# Tuning a nanobody against a LexA DNA-binding domain protein

The target is a LexA repressor DNA-binding domain-containing protein from Peptoclostridium litorale.

Target sequence: MADDVKEYEITSLESQMLEYIRECQQVYCCSPTQREIGCRVDRCVSIVNRHLKKLENAGILKLRGVRRIEVVSASGDRKIRND

Starting nanobody, numbered sequentially along the chain: QVQLQESGGGLVQAGGSLRLSCKASGIIFSEFIMTWYRQAPGKERELVALITTEGNRVTVDSVKGRFTISRDNVQNTVYLEMNNLKPEDTAVYYCNAYLQSARTEYWGQGTQVTVSS

Predicted complex (target, then binder):
């Protein structure tokens, strides 16, 4: 069965959120909270959450809990991670 | 030893087209998310498009319908097709390779794109 390659369009806001998540993972070795993302992009938590869920539905990240936002590299990266 | 080399930039009239390429060496290319960023003078770097290891493509809405990202895992190359270029697309375009499981990130040196009115 051939996989459907999907195309997604994200807003500038969503790209800024993704960039901040990657930066925090590089600098602090952990993800920001949704509130911290909101402060970075000047949006309330409910708006941030809605956009994070859109990115998760697109397969770009996984929301695994507080300070646990995983930027997904491939579908084959399925091993369970412990901190 | 890891190298990302961008090419294909240049000067183009508004409404024109360019195709950027980024050839990678020293990595297992198929395992990396490849991303094009751009940075205009005095502005922060911004994400333009990315392509996952499965080939799913993401573009930012400011370039909707105008830019297309693709990858060739045999040639270890990611592309950005840019059509209907506008002066606001003027920037240095950077290729980025990212593997979150190893928190590994590499950047190219950038290629200048200049769109004249």
């Amino acid at each position: 069965m051939a996989d459907d390659v999907k195309e997604y369009e994200i807003t500038s806001l969503e790209s800024q959120m993704l960039e901040y998540i990657r930066e925090c993972q590089q600098v602090y070795c952990c993800s920001p909270t949704q509130r911290e993302i909101g402060c970075r992009v000047d949006r309330c938590v409910s708006i941030v959450n809605r956009h994070l869920k859109k990115l998760e539905n697109a397969g770009i990240l996984k929301l695994r809990g507080v300070r646990r936002i995983e930027v997904v590299s491939a579908s084959g990266d399925r091993k369970i991670r412990n901190d | 030893q890891v190298q990302l080399q961008e090419s294909g930039g240049g000067l183009v009239q508004a409404g024109g087209s360019l195709r950027l390429s980024c050839k990678a060496s020293g990595i297992i290319f198929s395992e990396f998310i490849m991303t094009w960023y751009r940075q205009a003078p005095g502005k922060e770097r911004e994400l333009v498009a990315l392509i996952t290891t499965e080939g799913n493509r993401v573009t930012v809405d400011s370039v909707k319908g105008r830019f297309t990202i693709s990858r060739d895992n045999v040639q270890n190359t990611v592309y950005l097709e840019m059509n209907n270029l506008k002066p606001e697309d003027t920037a240095v375009y950077y290729c980025n390779a990212y593997l979150q499981s190893a928190r590994t990130e590499y950047w190219g040196q950038g290629t200048q794109v200049t769109v004249s009115s």

Nothing here is measured in a lab: every structure and every outcome is a computer prediction.

## 1. Glu54 in CDR2

Swapping the nanobody's glutamate 54 to tyrosine probably impairs binding. Glu54 only grazes the target's Val5, yet with tyrosine the complex has no reliable pose. So light a contact doesn't explain the loss. The starting design stays.

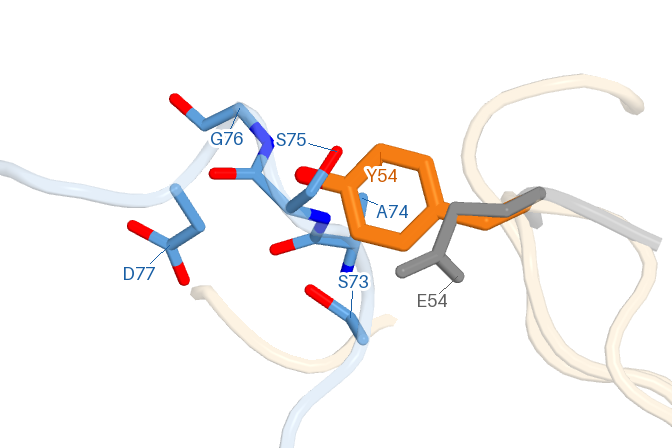
Glutamate 54 to tyrosine, overlaid on the earlier pose near target residues Ser73 to Asp77, with the old side chain gray, the new one orange and the target blue. Dashes in these pictures mark polar contacts in a single prediction; the text goes by what most predictions agree on, which may be fewer bonds.

## 2. Leu50 and Asn56 in CDR2

This design pairs leucine 50 to alanine with asparagine 56 to valine. The predicted outcome is a loss of affinity, and both are dropped.

Leu50 has no lasting target contact, while Asn56 rests against the target's Lys6 and hydrogen-bonds to its backbone. Valine's side chain can't make that bond, but either swap could be why no convincing pose emerges.

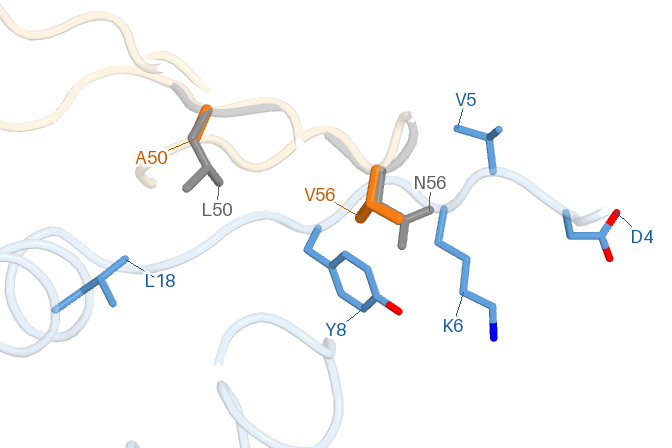
Leucine 50 to alanine and asparagine 56 to valine, overlaid on the earlier pose near target Lys6, Tyr8 and Leu18.

## 3. Thr53 in CDR2

Next is threonine 53 to glycine, and predicted binding improves greatly. Thr53 only brushes Ser73 and Ala74 in the target's C-terminal loop, whereas Gly53 forms a backbone-to-backbone hydrogen bond with Ser73. Having no side chain probably lets the two main chains meet. The nanobody's Tyr98 also gains packing against the target's Gln26. This becomes the best design so far.

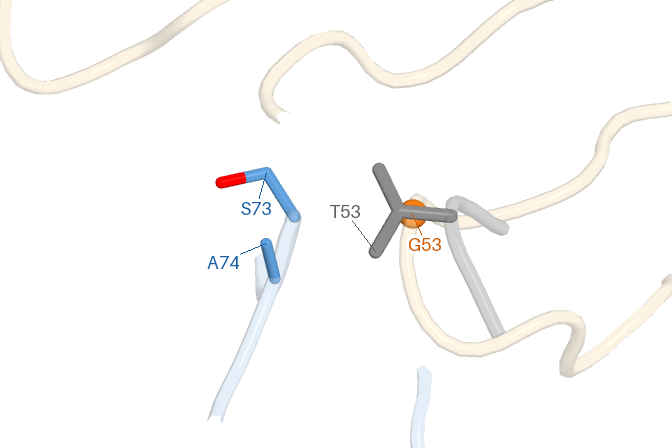
Threonine 53 to glycine, beside target Ser73 and Ala74.

## 4. Glu31 in CDR1

Glutamate 31 to glutamine is likely a wash. Both residues hydrogen-bond to the target's Ser73 through their own backbone, which may be why the charge matters little. Glu31 stays.

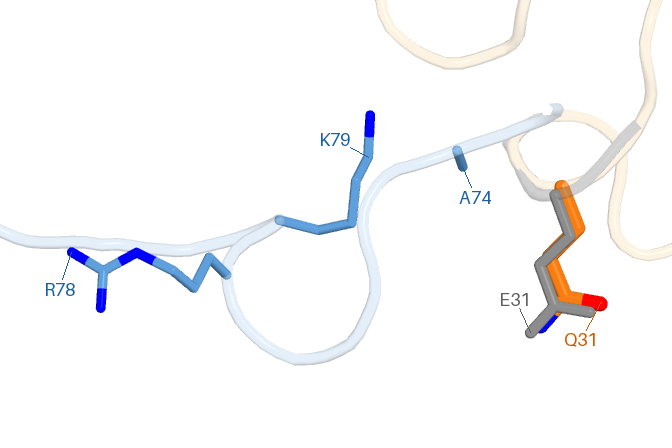
Glutamate 31 to glutamine, with target Ala74, Arg78 and Lys79.

## 5. Ser101 in CDR3

Serine 101 to tryptophan probably makes no difference to binding. Neither residue keeps in contact with the target, so the big ring appears to have nothing to grip. The swap is left behind.

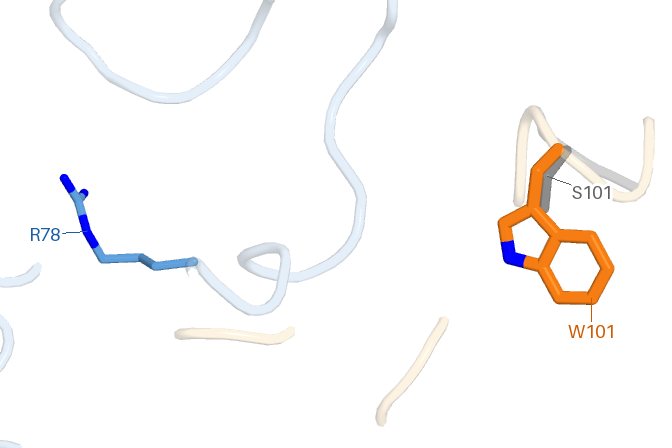
Serine 101 to tryptophan, with target Arg78.

## 6. Arg57 in CDR2 and Asn96 in CDR3

For arginine 57 to tyrosine plus asparagine 96 to leucine, the forecast is a large loss of affinity. Neither is kept.

Arg57 pairs its backbone with Lys6 and Tyr8 on a target strand and forms a salt bridge with Glu7 between them. Asn96 hydrogen-bonds to Arg22 on a target helix. Tyrosine can't supply the charge, nor leucine the polar group, and no dependable pose remains. The two effects can't be separated.

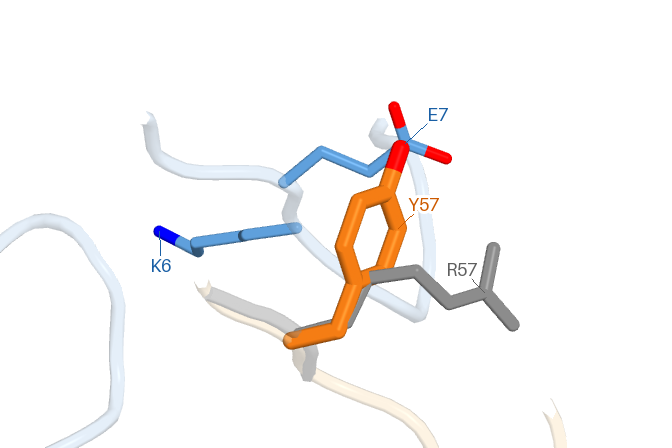
Arginine 57 to tyrosine, overlaid on the earlier pose beside target Lys6 and Glu7.

## 7. Arg103 and Glu105 in CDR3

Here the swaps are arginine 103 to phenylalanine and glutamate 105 to arginine, and modelled binding worsens sharply. Both are discarded.

Arg103 lies against the target's Cys29, and Glu105 forms a salt bridge with its Arg22. The variant has no trustworthy pose. Facing Arg22 with another positive charge is a plausible cause, though this pair alone can't show it.

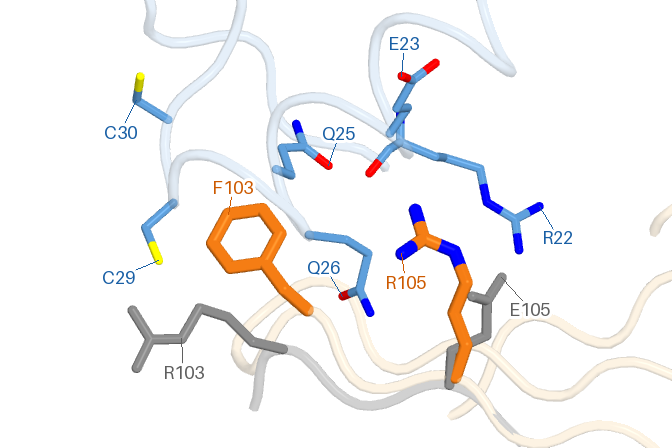
Arginine 103 to phenylalanine and glutamate 105 to arginine, overlaid on the earlier pose near target Arg22, Gln26 and Cys29.

## 8. Ile33 in CDR1 and Thr52 in CDR2

Isoleucine 33 to leucine, together with threonine 52 to asparagine, is likely an improvement.

Ile33 packs against the target's Val71, Val72 and Ser73, while Leu33 keeps only Ser73. Thr52 merely skims the target, but Asn52 hydrogen-bonds to the backbone of its Gly59 and settles against Val72 and Ser73. Asparagine's longer polar reach may be what helps, although neither swap is tested alone. Both join Gly53 in the best design so far.

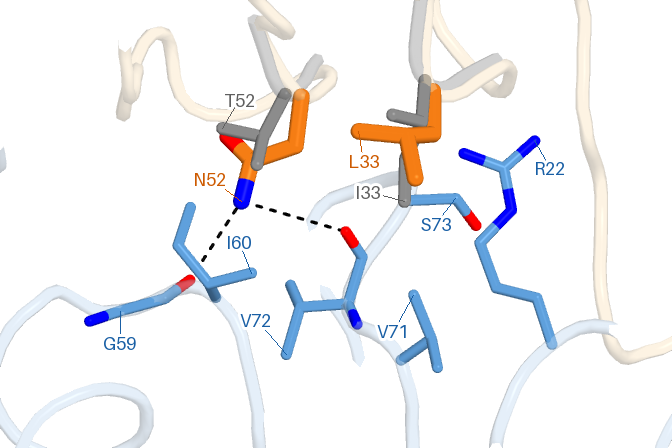
Isoleucine 33 to leucine and threonine 52 to asparagine, with target Gly59 and Val71 to Ser73.

## 9. Phe32 in CDR1

Phenylalanine 32 to tyrosine probably leaves binding unchanged. Either ring only grazes the target's Ser73. The nanobody's Arg103 loses a hydrogen bond to the backbone of the target's Gln26, at no evident cost. Phe32 stays.

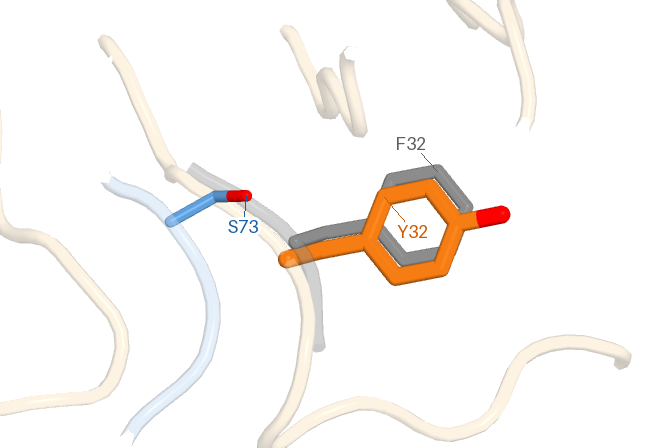
Phenylalanine 32 to tyrosine, near target Ser73.

## 10. Thr104 in CDR3

With threonine 104 to isoleucine, no change in affinity is predicted. Both side chains hardly reach the target's Gln26, so a more hydrophobic one seems to have little to bury. Thr104 stays.

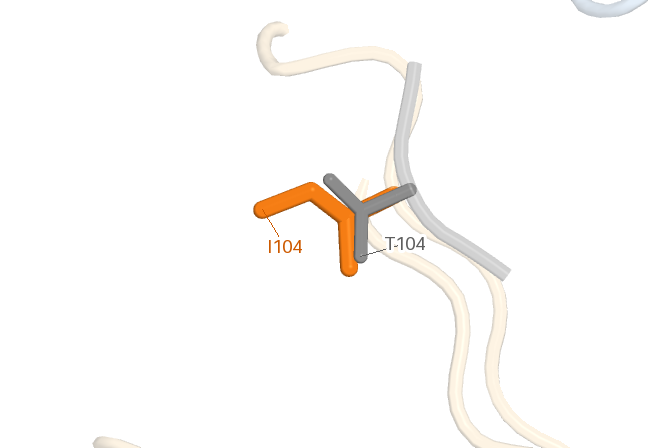
Threonine 104 to isoleucine, with no target residue near enough to draw.

## 11. Arg103 in CDR3

This time the swap is arginine 103 to tyrosine, and computed binding improves. Arg103 touches the target's Cys29 and hydrogen-bonds to the backbone of Gln26. Tyr103 gives up that bond but packs against both Gln25 and Cys29, suggesting that a flat ring suits the end of this helix.

Elsewhere, the nanobody's Glu54 and Gln100 gain contacts with the target's Val72 and Ser73, respectively, while Thr35 loses its bond to Arg22 and Gln100 its packing against Gln25. Tyr103 enters the best design so far.

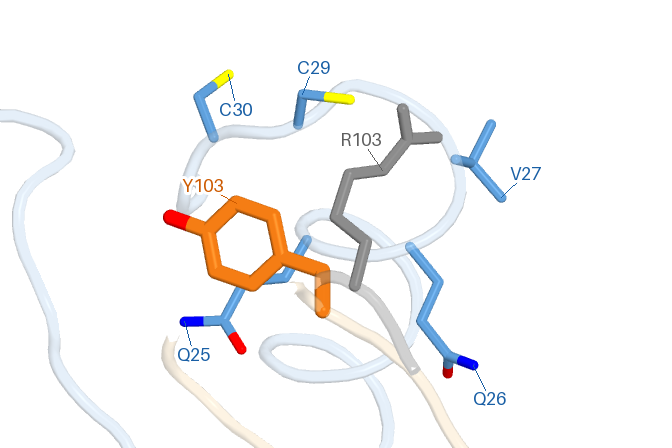
Arginine 103 to tyrosine, with target Gln25, Gln26 and Cys29.

## 12. Phe32 in CDR1, revisited

Phenylalanine 32 to tyrosine, now alongside Tyr103, is likely neutral. The ring still only brushes the target's Ser73, and the added hydroxyl finds no partner on the target. Phe32 is retained.

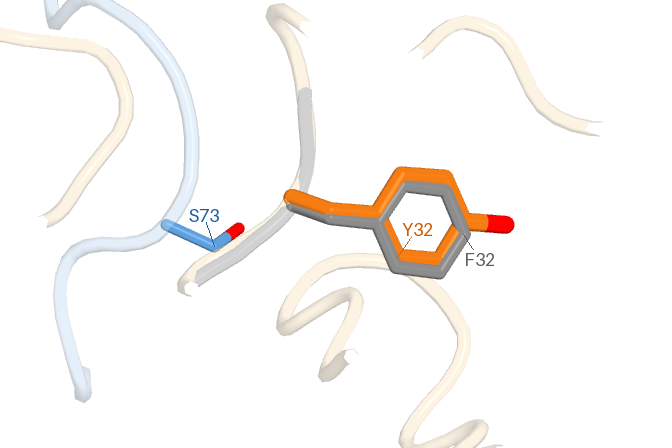
Phenylalanine 32 to tyrosine, again near target Ser73.

## 13. Leu50 in CDR2 and Tyr98 in CDR3

Combining leucine 50 to valine with tyrosine 98 to phenylalanine probably impairs binding badly. Neither goes forward.

Position 50 makes only glancing contact with the target's Leu18 and Ile60 either way. Tyr98 packs against the target's Arg22, Gln26 and Val71 and hydrogen-bonds to Gln25, while Phe98 keeps only Arg22 and Val71. The nanobody's Glu31, Asn52 and Glu54 also lose contacts with the target's C-terminal loop. The missing hydroxyl is a natural suspect, but the smaller residue at 50 could contribute.

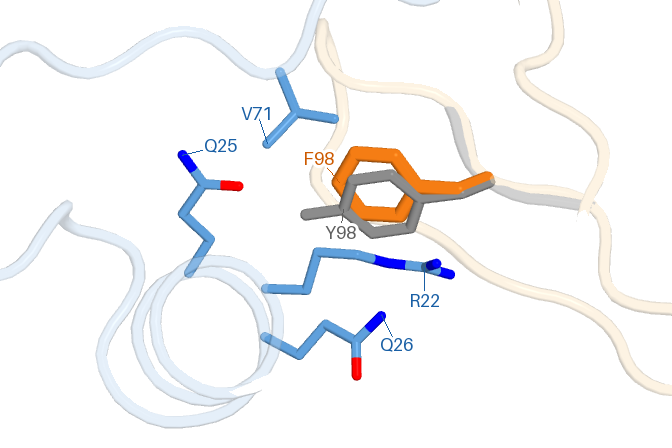
Tyrosine 98 to phenylalanine, with target Arg22, Gln25, Gln26 and Val71.

## 14. Glu105 in CDR3

For glutamate 105 to tryptophan, the prediction is a steep loss of affinity. Glu105 forms a salt bridge with the target's Arg22, and both hydrogen-bonds to and packs against Gln26. Tryptophan keeps only the packing, and the nanobody's Glu31 and Glu54 lose contacts too.

This single swap suggests that bulk can't replace a negative charge facing Arg22, which also fits the arginine in design 7. Glu105 stays.

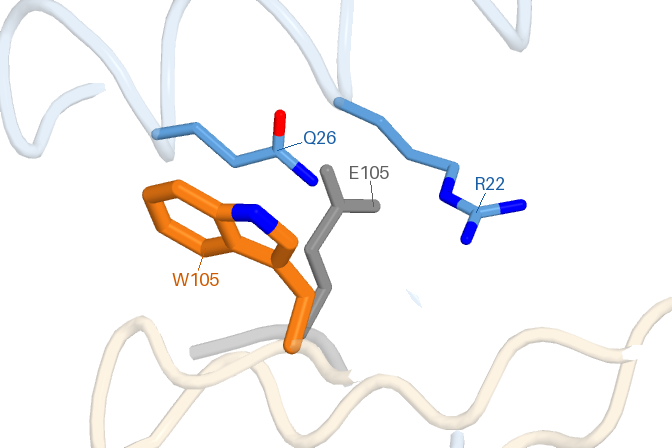
Glutamate 105 to tryptophan, with target Arg22 and Gln26.

## 15. Leu33 in CDR1 and Gly53 in CDR2

Now come leucine 33 to isoleucine and glycine 53 to aspartate, and predicted binding falls a long way. Both are set aside.

Position 33 shifts its packing from the target's Ser73 to Val71. Asp53 only skims the target, without glycine's backbone bond to Ser73, and the nanobody's Glu31 loses its hold on Ser73 and Ala74. A side chain at 53 may push the loop away, though the swap at 33 clouds the picture.

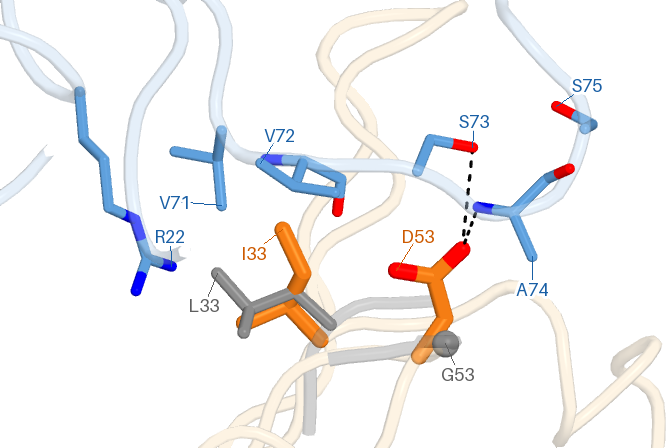
Leucine 33 to isoleucine and glycine 53 to aspartate, with target Val71 to Ser75.

## 16. Tyr103 in CDR3

Tyrosine 103 to aspartate is likely a major setback. Where the ring lies against the target's Gln25 and Cys29, the short, charged aspartate hardly makes contact. The nanobody's Glu31 also lets go of the target's Ala74, and a few new contacts elsewhere apparently don't compensate. Tyr103 stays.

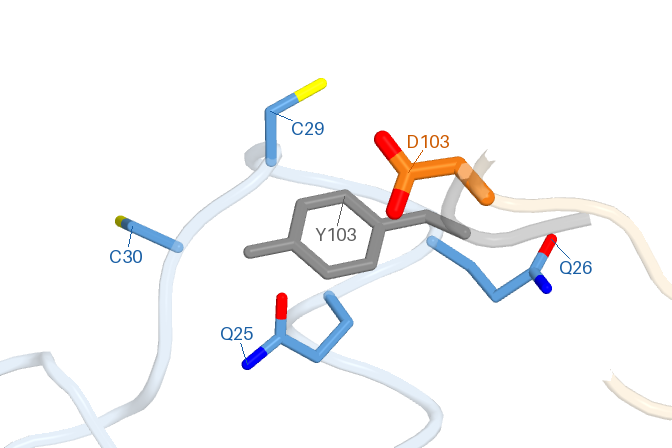
Tyrosine 103 to aspartate, with target Gln25, Gln26 and Cys29.

## 17. Tyr103 in CDR3, revisited

Tyrosine 103 to threonine probably weakens binding. Threonine only grazes the target's Gln25 and Gln26 and misses Cys29. It is uncharged and still falls short, so lost reach and packing look like a problem shared with aspartate. The swap is dropped.

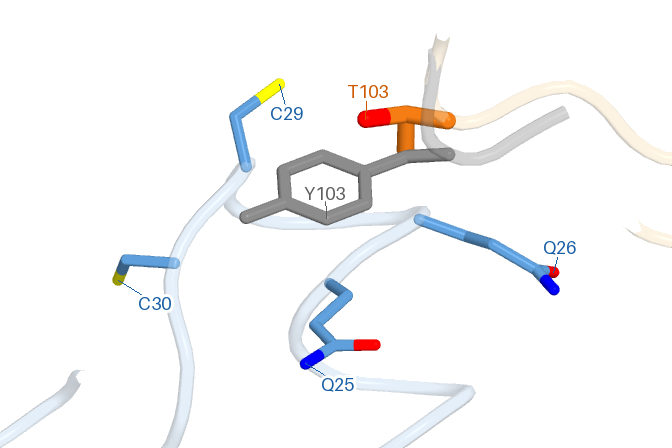
Tyrosine 103 to threonine, with target Gln25, Gln26 and Cys29.

## 18. Tyr103 in CDR3, once more

With tyrosine 103 to phenylalanine, affinity is expected to hold. Both rings pack against the target's Gln25 and Cys29, so the hydroxyl appears dispensable. That also points to Arg105 as the likelier trouble in design 7, although the surrounding sequence has since changed. Tyr103 is retained.

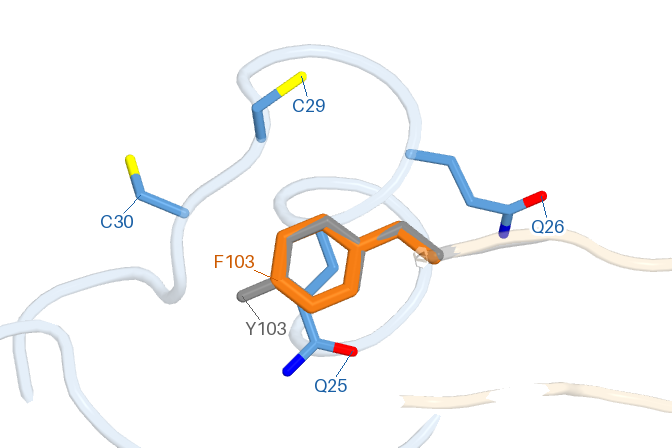
Tyrosine 103 to phenylalanine, with target Gln25, Gln26 and Cys29.

## 19. Gly53 in CDR2

The swap here is glycine 53 to arginine, and modelled binding worsens greatly. Arg53 packs against the target's Ala74 and Ser75, but the backbone bond to Ser73 disappears, as do the bonds from the nanobody's Glu31 to Ser73 and Ala74.

Threonine, aspartate and arginine all lack glycine's bond here, which suggests that the obstacle is having a side chain, whatever its charge. Gly53 stays.

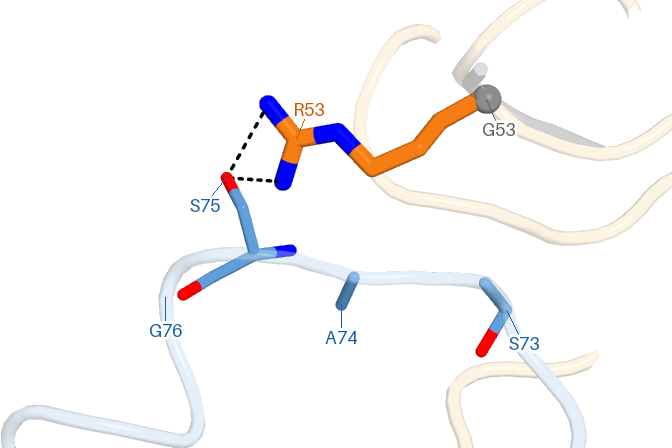
Glycine 53 to arginine, with target Ser73 to Gly76.

## What this target wants

The best overall is design 11, which carries isoleucine 33 to leucine, threonine 52 to asparagine, threonine 53 to glycine and arginine 103 to tyrosine. It is predicted to bind far better than the starting nanobody, with a confidently modelled interface.

Final sequence: QVQLQESGGGLVQAGGSLRLSCKASGIIFSEFLMTWYRQAPGKERELVALINGEGNRVTVDSVKGRFTISRDNVQNTVYLEMNNLKPEDTAVYYCNAYLQSAYTEYWGQGTQVTVSS

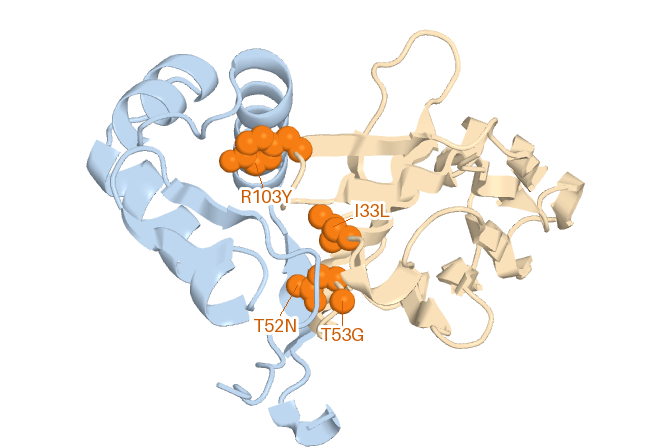
The final complex, with the target pale blue, the nanobody pale orange and the changed side chains as orange spheres.

At the target's C-terminal loop, the predictions favor close backbone contact. Glycine at nanobody position 53 bonds to Ser73, while position 31 works mainly through its main chain. Leu33 and Asn52 are favored as a pair, with the asparagine reaching the target's Gly59.

Along the target strand from Lys6 to Ile10, the nanobody's Arg57, Thr59 and Asp61 pair backbones, and Val58 supplies hydrophobic packing. Its Arg57 and Lys64 offer positive charges to the target's Glu7 and Glu9. This patch is probed only by double swaps, so its side-chain preferences are less certain.

At the target helix, the predictions favor polar partners for Arg22, Gln25 and Gln26. Glu105 has the most direct support, with the nanobody's Tyr37, Asn96, Tyr98 and Gln100 adding hydrogen bonds. Position 103 does best with an aromatic ring, tyrosine or phenylalanine, against the target's Gln25 and Cys29.

The swaps tried at nanobody positions 31, 32, 101 and 104 change little. The predictions argue against a side chain at 53, tyrosine at 54, a short residue at 103 and giving up the negative charge at 105. More tentatively, they discourage stripping the polar groups from 56, 96 and 98 or the charge from 57.